Recognition of a DUF2384 domain by a small helical binder

The most distinctive residue of this site is a tyrosine. It sits on a surface loop just ahead of a helix, and its aromatic ring offers a broad, mostly nonpolar face with a polar hydroxyl at the edge. It belongs to a DUF2384 domain-containing protein from an Acidiferrobacteraceae bacterium, and the binder is a 66-residue minibinder. Everything reported here, structures and outcomes alike, is computed; nothing has been measured.

Target sequence: MHYISVESCRSPEQLTRAVLQVSEMLGMYRAELARVLGLQCGDIGTLLNDKQYLKPDTEAWQQARSFIDFYQILYKRMDGKEPEICHWLRSDNADLKGVPLLLMVDDGQLPRVRQYLLKQTRSSQ
Starting binder sequence: MRAIRKAFKEVFEEYPEYRNKYPALYDTEHISDEEQKGLFRIHGKRLLRRRPEIKRLFYKYLRKYQ

Computed backbone of the complex, before any changes:
């Protein structure tokens, strides 16, 4: 599993490749990524085959940047360990009162899950 | 499965507000059968557990298409 910084994603091509790579590393279905970005499954297909890139000043652009930023925080918290990252995303979380991945995909709660991780980073354990 | 796809299509005709929230369960054209099974297990079943009115309607149509 690789570290990816949203700060290194300045062009449409860079951001598109990065968010697709994050999605693949997290083992997400295409439809799950589509829901996070506010796109349709067919739109993800056009990104995967380099027919299109994410466009600045769109919701999908903002969501992709937010999602990569979330990935960075989680990656650092789990010391880049893929099994722990993937398990955390798919396990019920008592503090969030739900499964983090499902909260982000089904319930549109990426900002809430991201903020939770930021608060946990400040808390010493 | 074809019956599951048909059942959700009927449900989303009656509850169109769910189409945009669950595109993976409605727009299946670009999704393999294997991926659809995974999406149903994870996201479809979650929807059915959370919304009893959707669950009842889904199983009504599922029986019709089996």
């Amino acid at each position: 599993m690789h570290y990816i910084s949203v700060e290194s994603c300045r062009s449409p091509e860079q951001l598109t490749r990065a968010v697709l790579q994050v999605s693949e590393m997290l083992g997400m279905y295409r439809a799950e990524l589509a829901r996070v970005l506010g796109l349709q499954c067919g739109d993800i297909g056009t990104l995967l085959n380099d027919k299109q890139y994410l466009k600045p000043d769109t919701e999908a652009w903002q969501q992709a940047r937010s999602f990569i930023d979330f990935y960075q925080i989680l990656y650092k918290r789990m010391d880049g360990k893929e099994p722990e990252i993937c398990h955390w995303l798919r396990s019920d979380n008592a503090d969030l009162k739900g499964v983090p991945l499902l909260l982000m995909v089904d319930d549109g709660q990426l900002p809430r899950v991201r903020q939770y991780l930021l608060k946990q980073t400040r808390s010493s354990q | 499965m074809r019956a599951i796809r048909k059942a959700f299509k009927e449900v989303f005709e009656e509850y169109p507000e769910y189409r945009n929230k669950y595109p993976a369960l409605y727009d299946t054209e670009h999704i393999s059968d294997e991926e659809q099974k995974g999406l149903f297990r994870i996201h479809g079943k979650r929807l059915l557990r959370r919304r009893p009115e959707i669950k009842r309607l889904f199983y009504k149509y599922l029986r019709k298409y089996q």

The tyrosine is Tyr29 of the target. Behind it runs a helix carrying Arg30, Ala31, Glu32 and Arg35. Gln40, on a loop, leads to Cys41 and Gly42, and a separate helix presents Leu102, Leu103, Val105 and the acidic pair Asp106 and Asp107. The site is therefore basic on one side, acidic on another, and nonpolar in between.

The starting binder meets it with a loop and a helix. In the loop, the backbone of Lys21 hydrogen-bonds to Arg35, while Tyr22 lies against Asp106, Pro23 against Arg35, Ala24 against Ala31, His30 against Cys41 and Gly42, and Ile31 against Cys41. On the helix, Glu35 and Leu39 contact Tyr29, Ile42 contacts Leu102, His43 sits among Glu32, Val105 and Asp106, and Arg46 and Arg50 form salt bridges with the acidic pair. This design is the first incumbent, the one each mutation is compared with until something better replaces it.

Trial 1. The p.Pro23Glu/p.Glu35Gln variant looks, by prediction, like a far worse binder than the incumbent. In the incumbent, Pro23 rests on the target's Arg35, and the Glu35 side chain touches Tyr29 and hydrogen-bonds to the backbone of Arg30 and Ala31. The variant yields no dependable pose, so its own contacts cannot be read. The old contacts do not explain so large a loss, since glutamine can also hydrogen-bond. The starting design stays the incumbent.

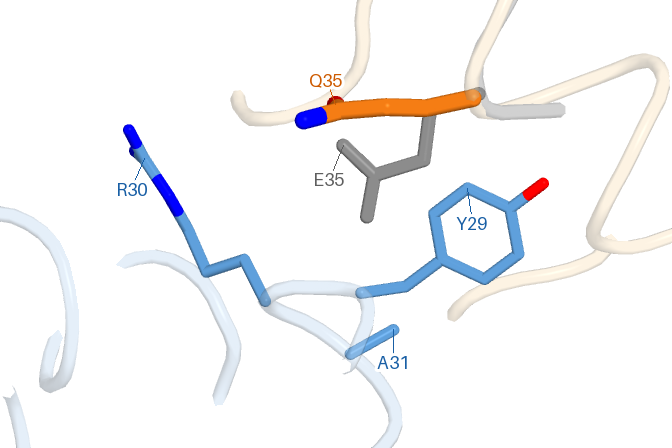
Close-up of p.Glu35Gln laid onto the earlier design's pose, with the old side chain gray, the new one orange, and the target's Tyr29, Arg30 and Ala31 blue. Here and below, any dashes link polar atoms that lie close in one sampled model; the description keeps to bonds found in a majority of the models.

Trial 2. Carrying p.Lys21Asp/p.Glu35Lys, the binder is predicted to bind far worse than the incumbent. Lys21 holds the target's Arg35 through its backbone, while Glu35 lies beside Tyr29 and Arg30. The model finds no trustworthy arrangement for the variant. A likely contributor is charge: Lys35 would bring a positive group toward Arg30, where an acid had been. The incumbent is unchanged.

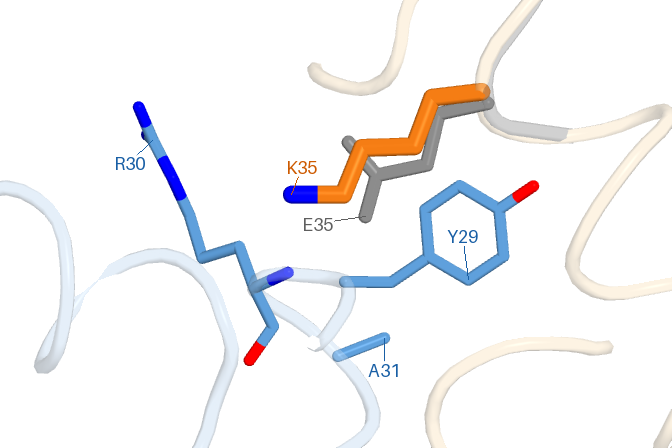
Close-up of p.Glu35Lys laid onto the earlier design's pose, with the target's Tyr29, Arg30 and Ala31.

Trial 3. Our calculations indicate that p.Leu39Ile/p.His43Ser strongly disfavors complex formation with the target. Leu39 covers Tyr29 and Ala31; His43 hydrogen-bonds to Glu32 and Asp106 and also fills space against both and Val105. No reliable pose emerges after the change. Serine is polar but small, so it probably cannot replace the bulk of the histidine ring, though the isoleucine may also contribute. The starting design is kept.

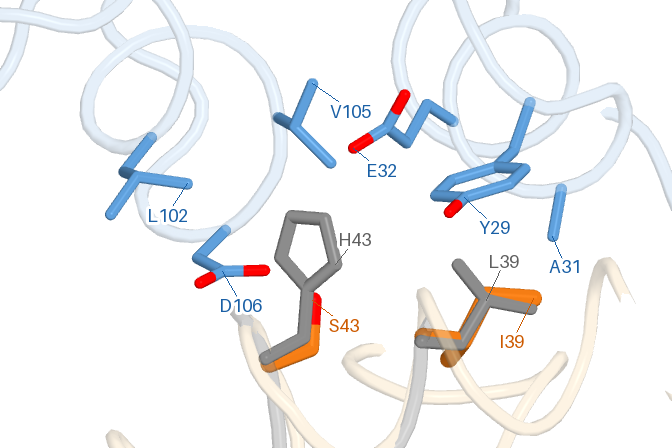
Close-up of p.Leu39Ile and p.His43Ser laid onto the earlier design's pose, with the target's Tyr29, Ala31, Glu32, Leu102, Val105 and Asp106.

Trial 4. The p.His30Tyr/p.Glu35Tyr variant looks, by prediction, like a far worse binder than the incumbent. His30 contacts Cys41 and Gly42 of the target from the loop, and Glu35 reaches the backbone of Arg30 and Ala31 from the helix. The variant's placement is too uncertain to interpret. One plausible reason is size, as a tyrosine ring is much bulkier than the slim glutamate side chain at position 35. The incumbent stands.

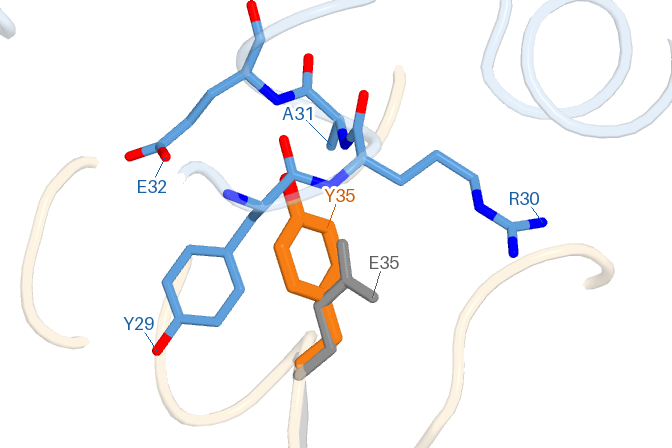
Close-up of p.Glu35Tyr laid onto the earlier design's pose, with the target's Tyr29, Arg30, Ala31 and Glu32.

Trial 5. Carrying p.Glu35Arg/p.Leu39Tyr, the binder is predicted to bind far worse than the incumbent. Both residues touch Tyr29 from the helix, one turn apart, and Glu35 adds its hydrogen bonds to the target's backbone. Again no firm pose results. Arg35 would place like charge near the target's Arg30, which may account for part of the loss; the share due to Tyr39 cannot be separated here. The incumbent is retained.

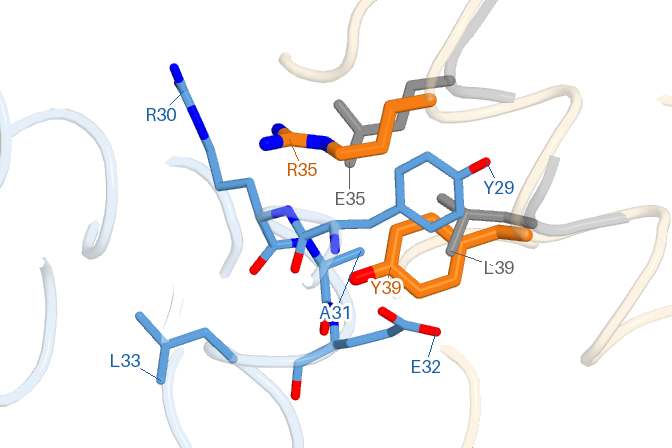
Close-up of p.Glu35Arg and p.Leu39Tyr laid onto the earlier design's pose, with the target's Tyr29, Arg30, Ala31, Glu32 and Leu33.

Trial 6. Our calculations indicate that p.Pro23Glu/p.Ser32Pro strongly favors complex formation with the target. Pro23 had rested on Arg35; Glu23 lies against Gln40 instead. Ser32 had no lasting contact, whereas Pro32 sits on Arg30. Elsewhere, the Lys21 side chain now hydrogen-bonds to the backbone of Asp106 and lies against that residue, while Glu35 gives up its bond to the backbone of Ala31 but keeps the one to Arg30. The gain probably reflects a loop that engages more of the target, but the two mutations arrive together and neither can claim it alone. This variant becomes the incumbent, so Glu23 and Pro32 are carried forward.

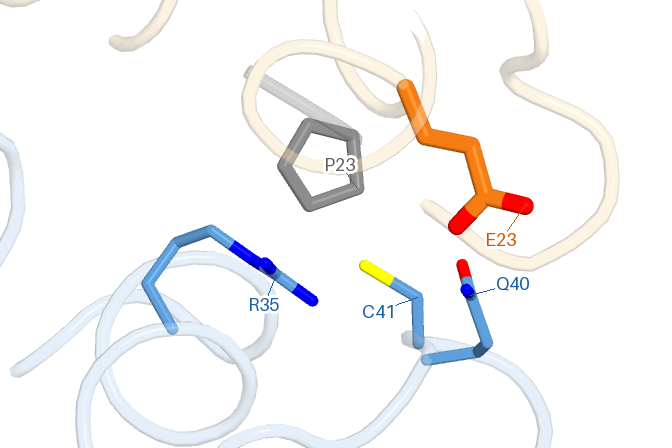
Close-up of p.Pro23Glu, with the target's Arg35, Gln40 and Cys41.

Trial 7. The p.Leu39His/p.His43Leu variant looks, by prediction, like a far worse binder than the incumbent. Leu39 lies on Tyr29 and Ala31, and His43 on Glu32, Val105 and Asp106, with hydrogen bonds to the two acids. The variant gives no pose worth reading. Leucine at position 43 cannot hydrogen-bond through its side chain, which likely leaves those acidic groups without their partner. The incumbent of trial 6 remains.

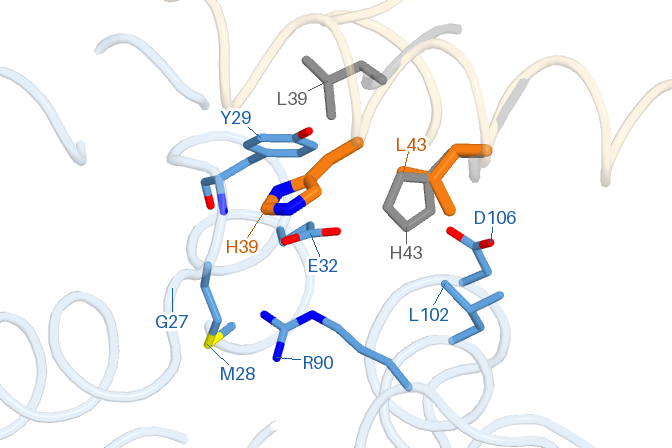
Close-up of p.Leu39His and p.His43Leu laid onto the earlier design's pose, with the target's Gly27, Met28, Tyr29, Glu32, Arg90, Leu102 and Asp106.

Trial 8. Carrying p.Ile31Leu/p.Arg46Lys, the binder is predicted to bind far worse than the incumbent. Ile31 touches the target's Cys41; Arg46 lies on Leu102 and forms salt bridges with Asp106 and Asp107. Both replacements are conservative, one keeping a nonpolar side chain and the other a positive charge, yet the model loses confidence in the complex. The contacts do not show why the effect is so large. The incumbent is unchanged.

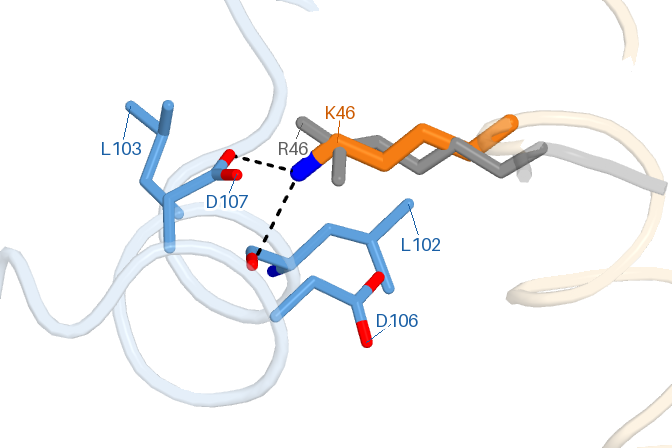
Close-up of p.Arg46Lys, with the target's Leu102, Leu103, Asp106 and Asp107.

Trial 9. Our calculations indicate that p.Glu35Tyr/p.Leu39Val strongly disfavors complex formation with the target. Glu35 contacts Tyr29 and hydrogen-bonds to the backbone of Arg30, and Leu39 covers Tyr29 and Ala31. No stable picture of the variant is available. Tyr35 has now appeared in two failing pairs, which fits the idea that a bulky ring suits this position poorly, although valine also shortens the neighboring side chain. The incumbent stays.

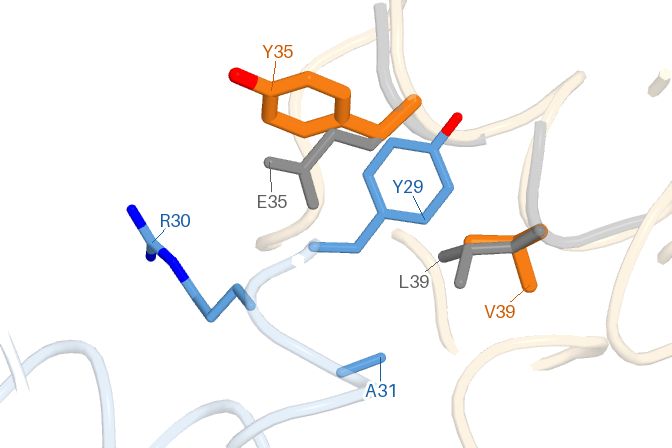
Close-up of p.Glu35Tyr and p.Leu39Val laid onto the earlier design's pose, with the target's Tyr29, Arg30 and Ala31.

Trial 10. The p.His43Gln/p.Arg50Ile variant looks, by prediction, like a far worse binder than the incumbent. His43 bonds to Glu32 and Asp106, and Arg50, farther along the same helix, forms a salt bridge with Asp107. The variant's pose is not credible enough to describe. Isoleucine carries no charge, so the salt bridge cannot survive, and this may explain some of the loss. The incumbent is kept.

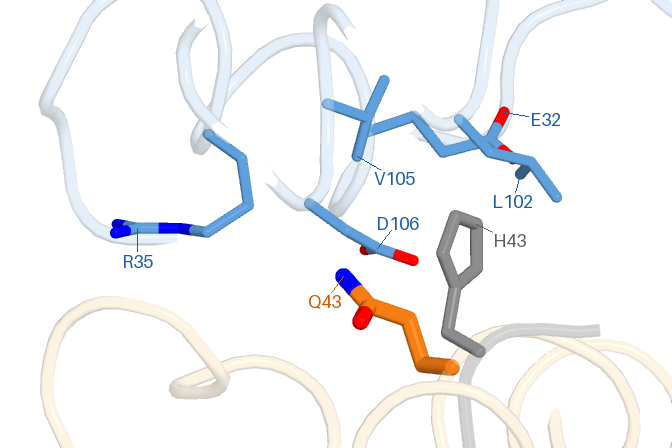
Close-up of p.His43Gln laid onto the earlier design's pose, with the target's Glu32, Arg35, Leu102, Val105 and Asp106.

Trial 11. Carrying p.Glu35Gln/p.Leu39Tyr, the binder is predicted to bind better than the incumbent. Gln35 keeps both earlier roles, touching Tyr29 and hydrogen-bonding to the backbone of Arg30. Tyr39 covers Tyr29 and Ala31 as leucine did. In addition, the Glu23 side chain hydrogen-bonds to the backbone of Cys41, and Ile42 reaches Tyr29. Tyr39 may add aromatic surface beside the target's own ring, but the pair is not separated, so the credit is shared. Gln35 and Tyr39 join Glu23 and Pro32 in the new incumbent.

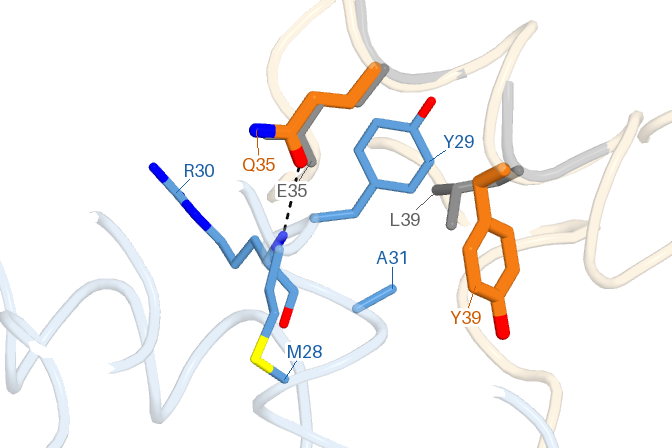
Close-up of p.Glu35Gln and p.Leu39Tyr, with the target's Met28, Tyr29, Arg30 and Ala31.

Trial 12. Our calculations indicate that p.Glu23Gln/p.Arg50Val strongly disfavors complex formation with the target. Glu23 lies on Gln40 and bonds to the backbone of Cys41; Arg50 pairs with Asp107. The model offers no solid pose for the variant. Valine cannot pair with an aspartate, which is a probable cost, while the effect of Gln23 remains unresolved. The incumbent of trial 11 stays.

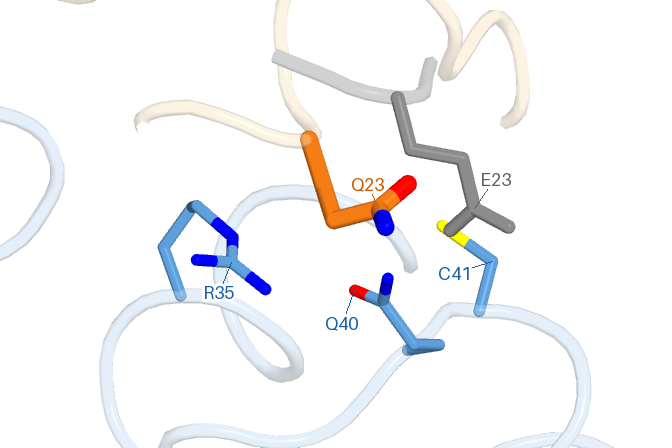
Close-up of p.Glu23Gln laid onto the earlier design's pose, with the target's Arg35, Gln40 and Cys41.

Trial 13. The p.Ile31Val/p.Pro32Arg variant looks, by prediction, like a worse binder than the incumbent. This time the pose can be read. Val31 still touches Cys41, but Arg32 has no lasting contact where Pro32 had met Arg30. Tyr39 and Ile42 both leave Tyr29; Tyr39 turns up against Glu32, and Glu23 gains contact with Cys41. Like charge between Arg32 and the target's Arg30 may be what keeps them apart. The incumbent is retained.

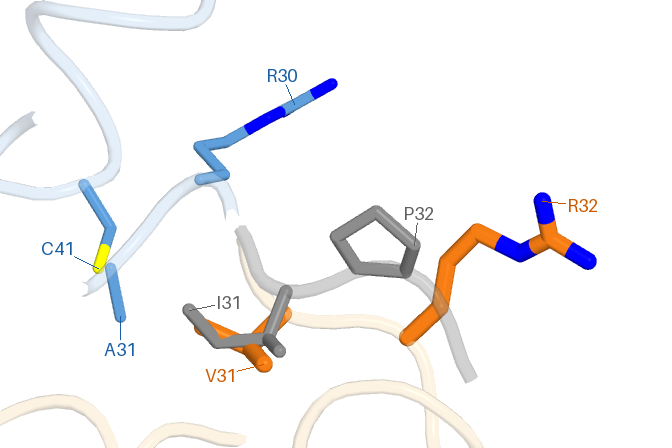
Close-up of p.Ile31Val and p.Pro32Arg, with the target's Arg30, Ala31 and Cys41.

Trial 14. Carrying p.His30Phe/p.Arg50Lys, the binder is predicted to bind far worse than the incumbent. Phe30 still covers Cys41 and Gly42, but the backbone hydrogen bond from position 30 to Arg30 is gone. Lys50 keeps the salt bridge with Asp107. Lys21 loses its hold on Asp106 and comes close to the like-charged Arg35, and Ile31 leaves Cys41, while Glu23 gains contact with Cys41 and Arg46 with Asp106. The repulsion at Lys21 is a plausible part of the cost. The incumbent remains.

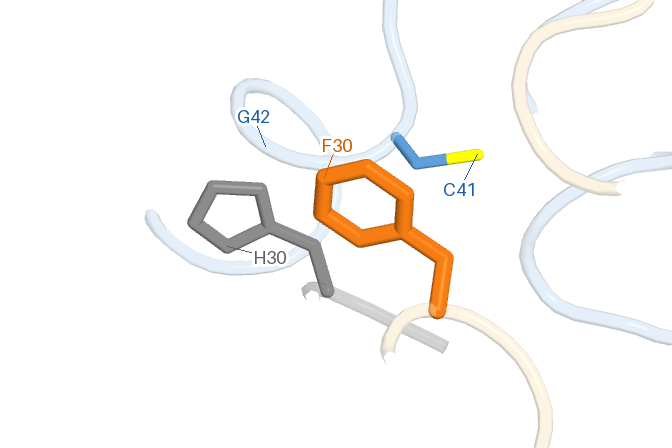
Close-up of p.His30Phe, with the target's Cys41 and Gly42.

Trial 15. Our calculations indicate that p.Asn20Asp/p.His43Gln strongly disfavors complex formation with the target. Asn20, at the end of a binder helix, only grazes Arg35 and Gln40, whereas His43 is central to the contact with Glu32, Val105 and Asp106. No pose can be trusted. Glutamine can hydrogen-bond but lacks histidine's aromatic ring, which may be why it falls short here as it did in trial 10. The incumbent is unchanged.

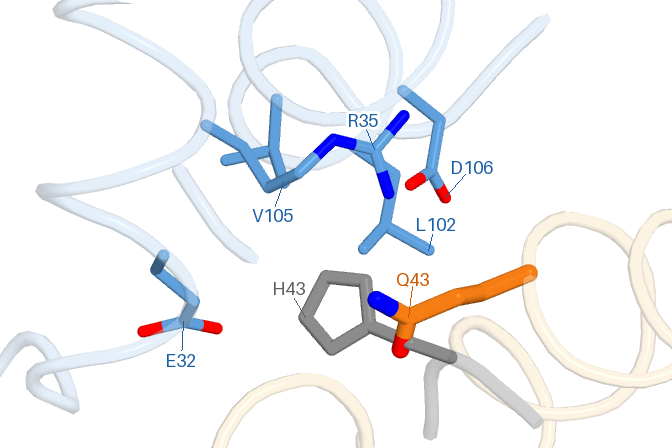
Close-up of p.His43Gln, with the target's Glu32, Arg35, Leu102, Val105 and Asp106.

Trial 16. The p.Tyr22Lys/p.Gln35Phe variant looks, by prediction, like a far worse binder than the incumbent. Tyr22 makes only marginal contact with Asp106, while Gln35 touches Tyr29 and bonds to the backbone of Arg30. The variant cannot be placed with confidence. Phenylalanine has no polar group to make that hydrogen bond, a likely reason for at least some of the loss. The incumbent stays.

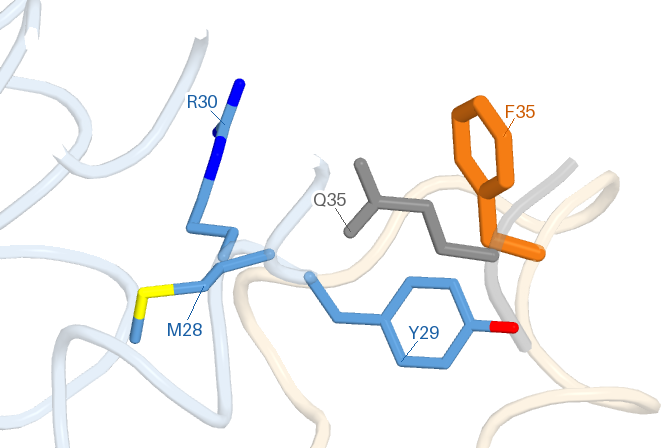
Close-up of p.Gln35Phe laid onto the earlier design's pose, with the target's Met28, Tyr29 and Arg30.

Trial 17. Carrying p.Glu23Leu/p.Ile31Val, the binder is predicted to bind far worse than the incumbent. Leu23 has only a faint contact with Gln40, and the hydrogen bond to the backbone of Cys41 disappears, as expected for a nonpolar side chain. Val31 still reaches Cys41. Lys21 lets go of Asp106, and Tyr39 gains contact with Glu32. Val31 also appeared in trial 13, where the loss was smaller, so Leu23 is the stronger suspect, though not a proven one. The incumbent is kept.

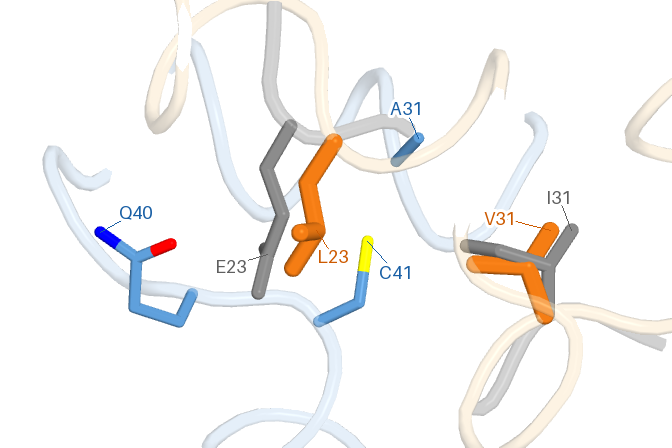
Close-up of p.Glu23Leu and p.Ile31Val, with the target's Ala31, Gln40 and Cys41.

Trial 18. Our calculations indicate that p.Pro32Arg/p.Ile42Met disfavors complex formation with the target. Arg32 again finds no lasting partner, and Met42 keeps Leu102 but not Tyr29. Tyr39 also leaves Tyr29 for Glu32, and Lys21 loses Asp106, while Tyr22 gains Arg35 and Glu23 gains Cys41. Charge repulsion between Arg32 and the target's Arg30 remains a reasonable explanation, shared with whatever methionine costs. The incumbent is unchanged.

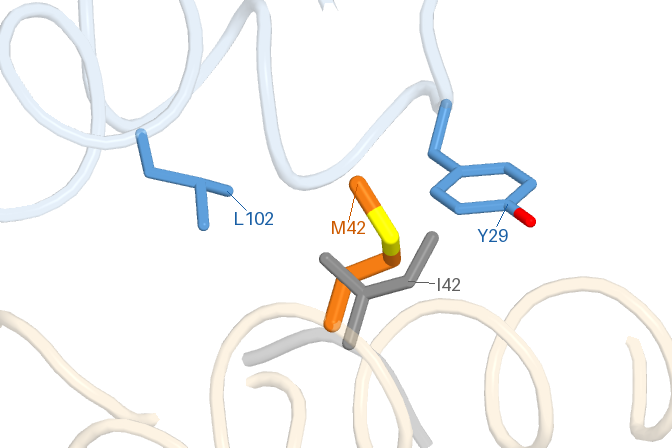
Close-up of p.Ile42Met, with the target's Tyr29 and Leu102.

The best design overall is therefore the one from trial 11, which differs from the start by p.Pro23Glu/p.Ser32Pro/p.Glu35Gln/p.Leu39Tyr. It is predicted to bind far better than the starting design, in a pose the model holds with confidence.

Final binder sequence: MRAIRKAFKEVFEEYPEYRNKYEALYDTEHIPDEQQKGYFRIHGKRLLRRRPEIKRLFYKYLRKYQ

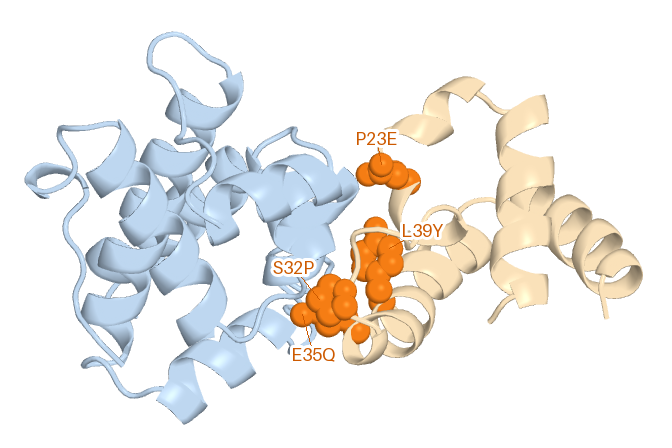
The whole final complex, with the target pale blue, the binder pale orange, and the side chains that differ from the start shown as orange spheres.

What this target wants from a binder, as far as the predictions go, is a helix that matches its mixed surface and a loop that grips beside it. On the helix, position 35 favors a slim, polar side chain that can lie by Tyr29 and hydrogen-bond to the backbone of Arg30. Glutamate and glutamine both appear in good designs, although glutamine also appears in one failing pair; lysine, arginine, tyrosine and phenylalanine appear only in failing ones. Position 39 needs a side chain that covers Tyr29 and Ala31. Leucine and tyrosine can both do so, while isoleucine, valine and histidine were seen only alongside other suspect changes. Isoleucine at position 42 supports the same region.

Position 43 favors histidine, which combines hydrogen bonding to Glu32 and Asp106 with an aromatic ring; serine, leucine and glutamine all fall in poorly predicted pairs. Positions 46 and 50 favor arginine opposite Asp106 and Asp107. Lysine is not a safe substitute on this evidence, even where it keeps the salt bridge, but its partner mutations leave its own effect open.

In the loop, position 23 favors glutamate, facing Gln40 and the backbone of Cys41, and position 32 favors proline against Arg30. Arginine at 32 is best avoided, having appeared in two worse variants. The predictions also favor keeping Lys21 on Asp106, His30 over Cys41 and Gly42, and Ile31 on Cys41. The broad cautions are to keep positive charge away from Arg30, to keep it near the aspartates, and not to assume that a conservative swap is harmless. Because every trial changed two residues at once, testing these positions singly would be the natural next step.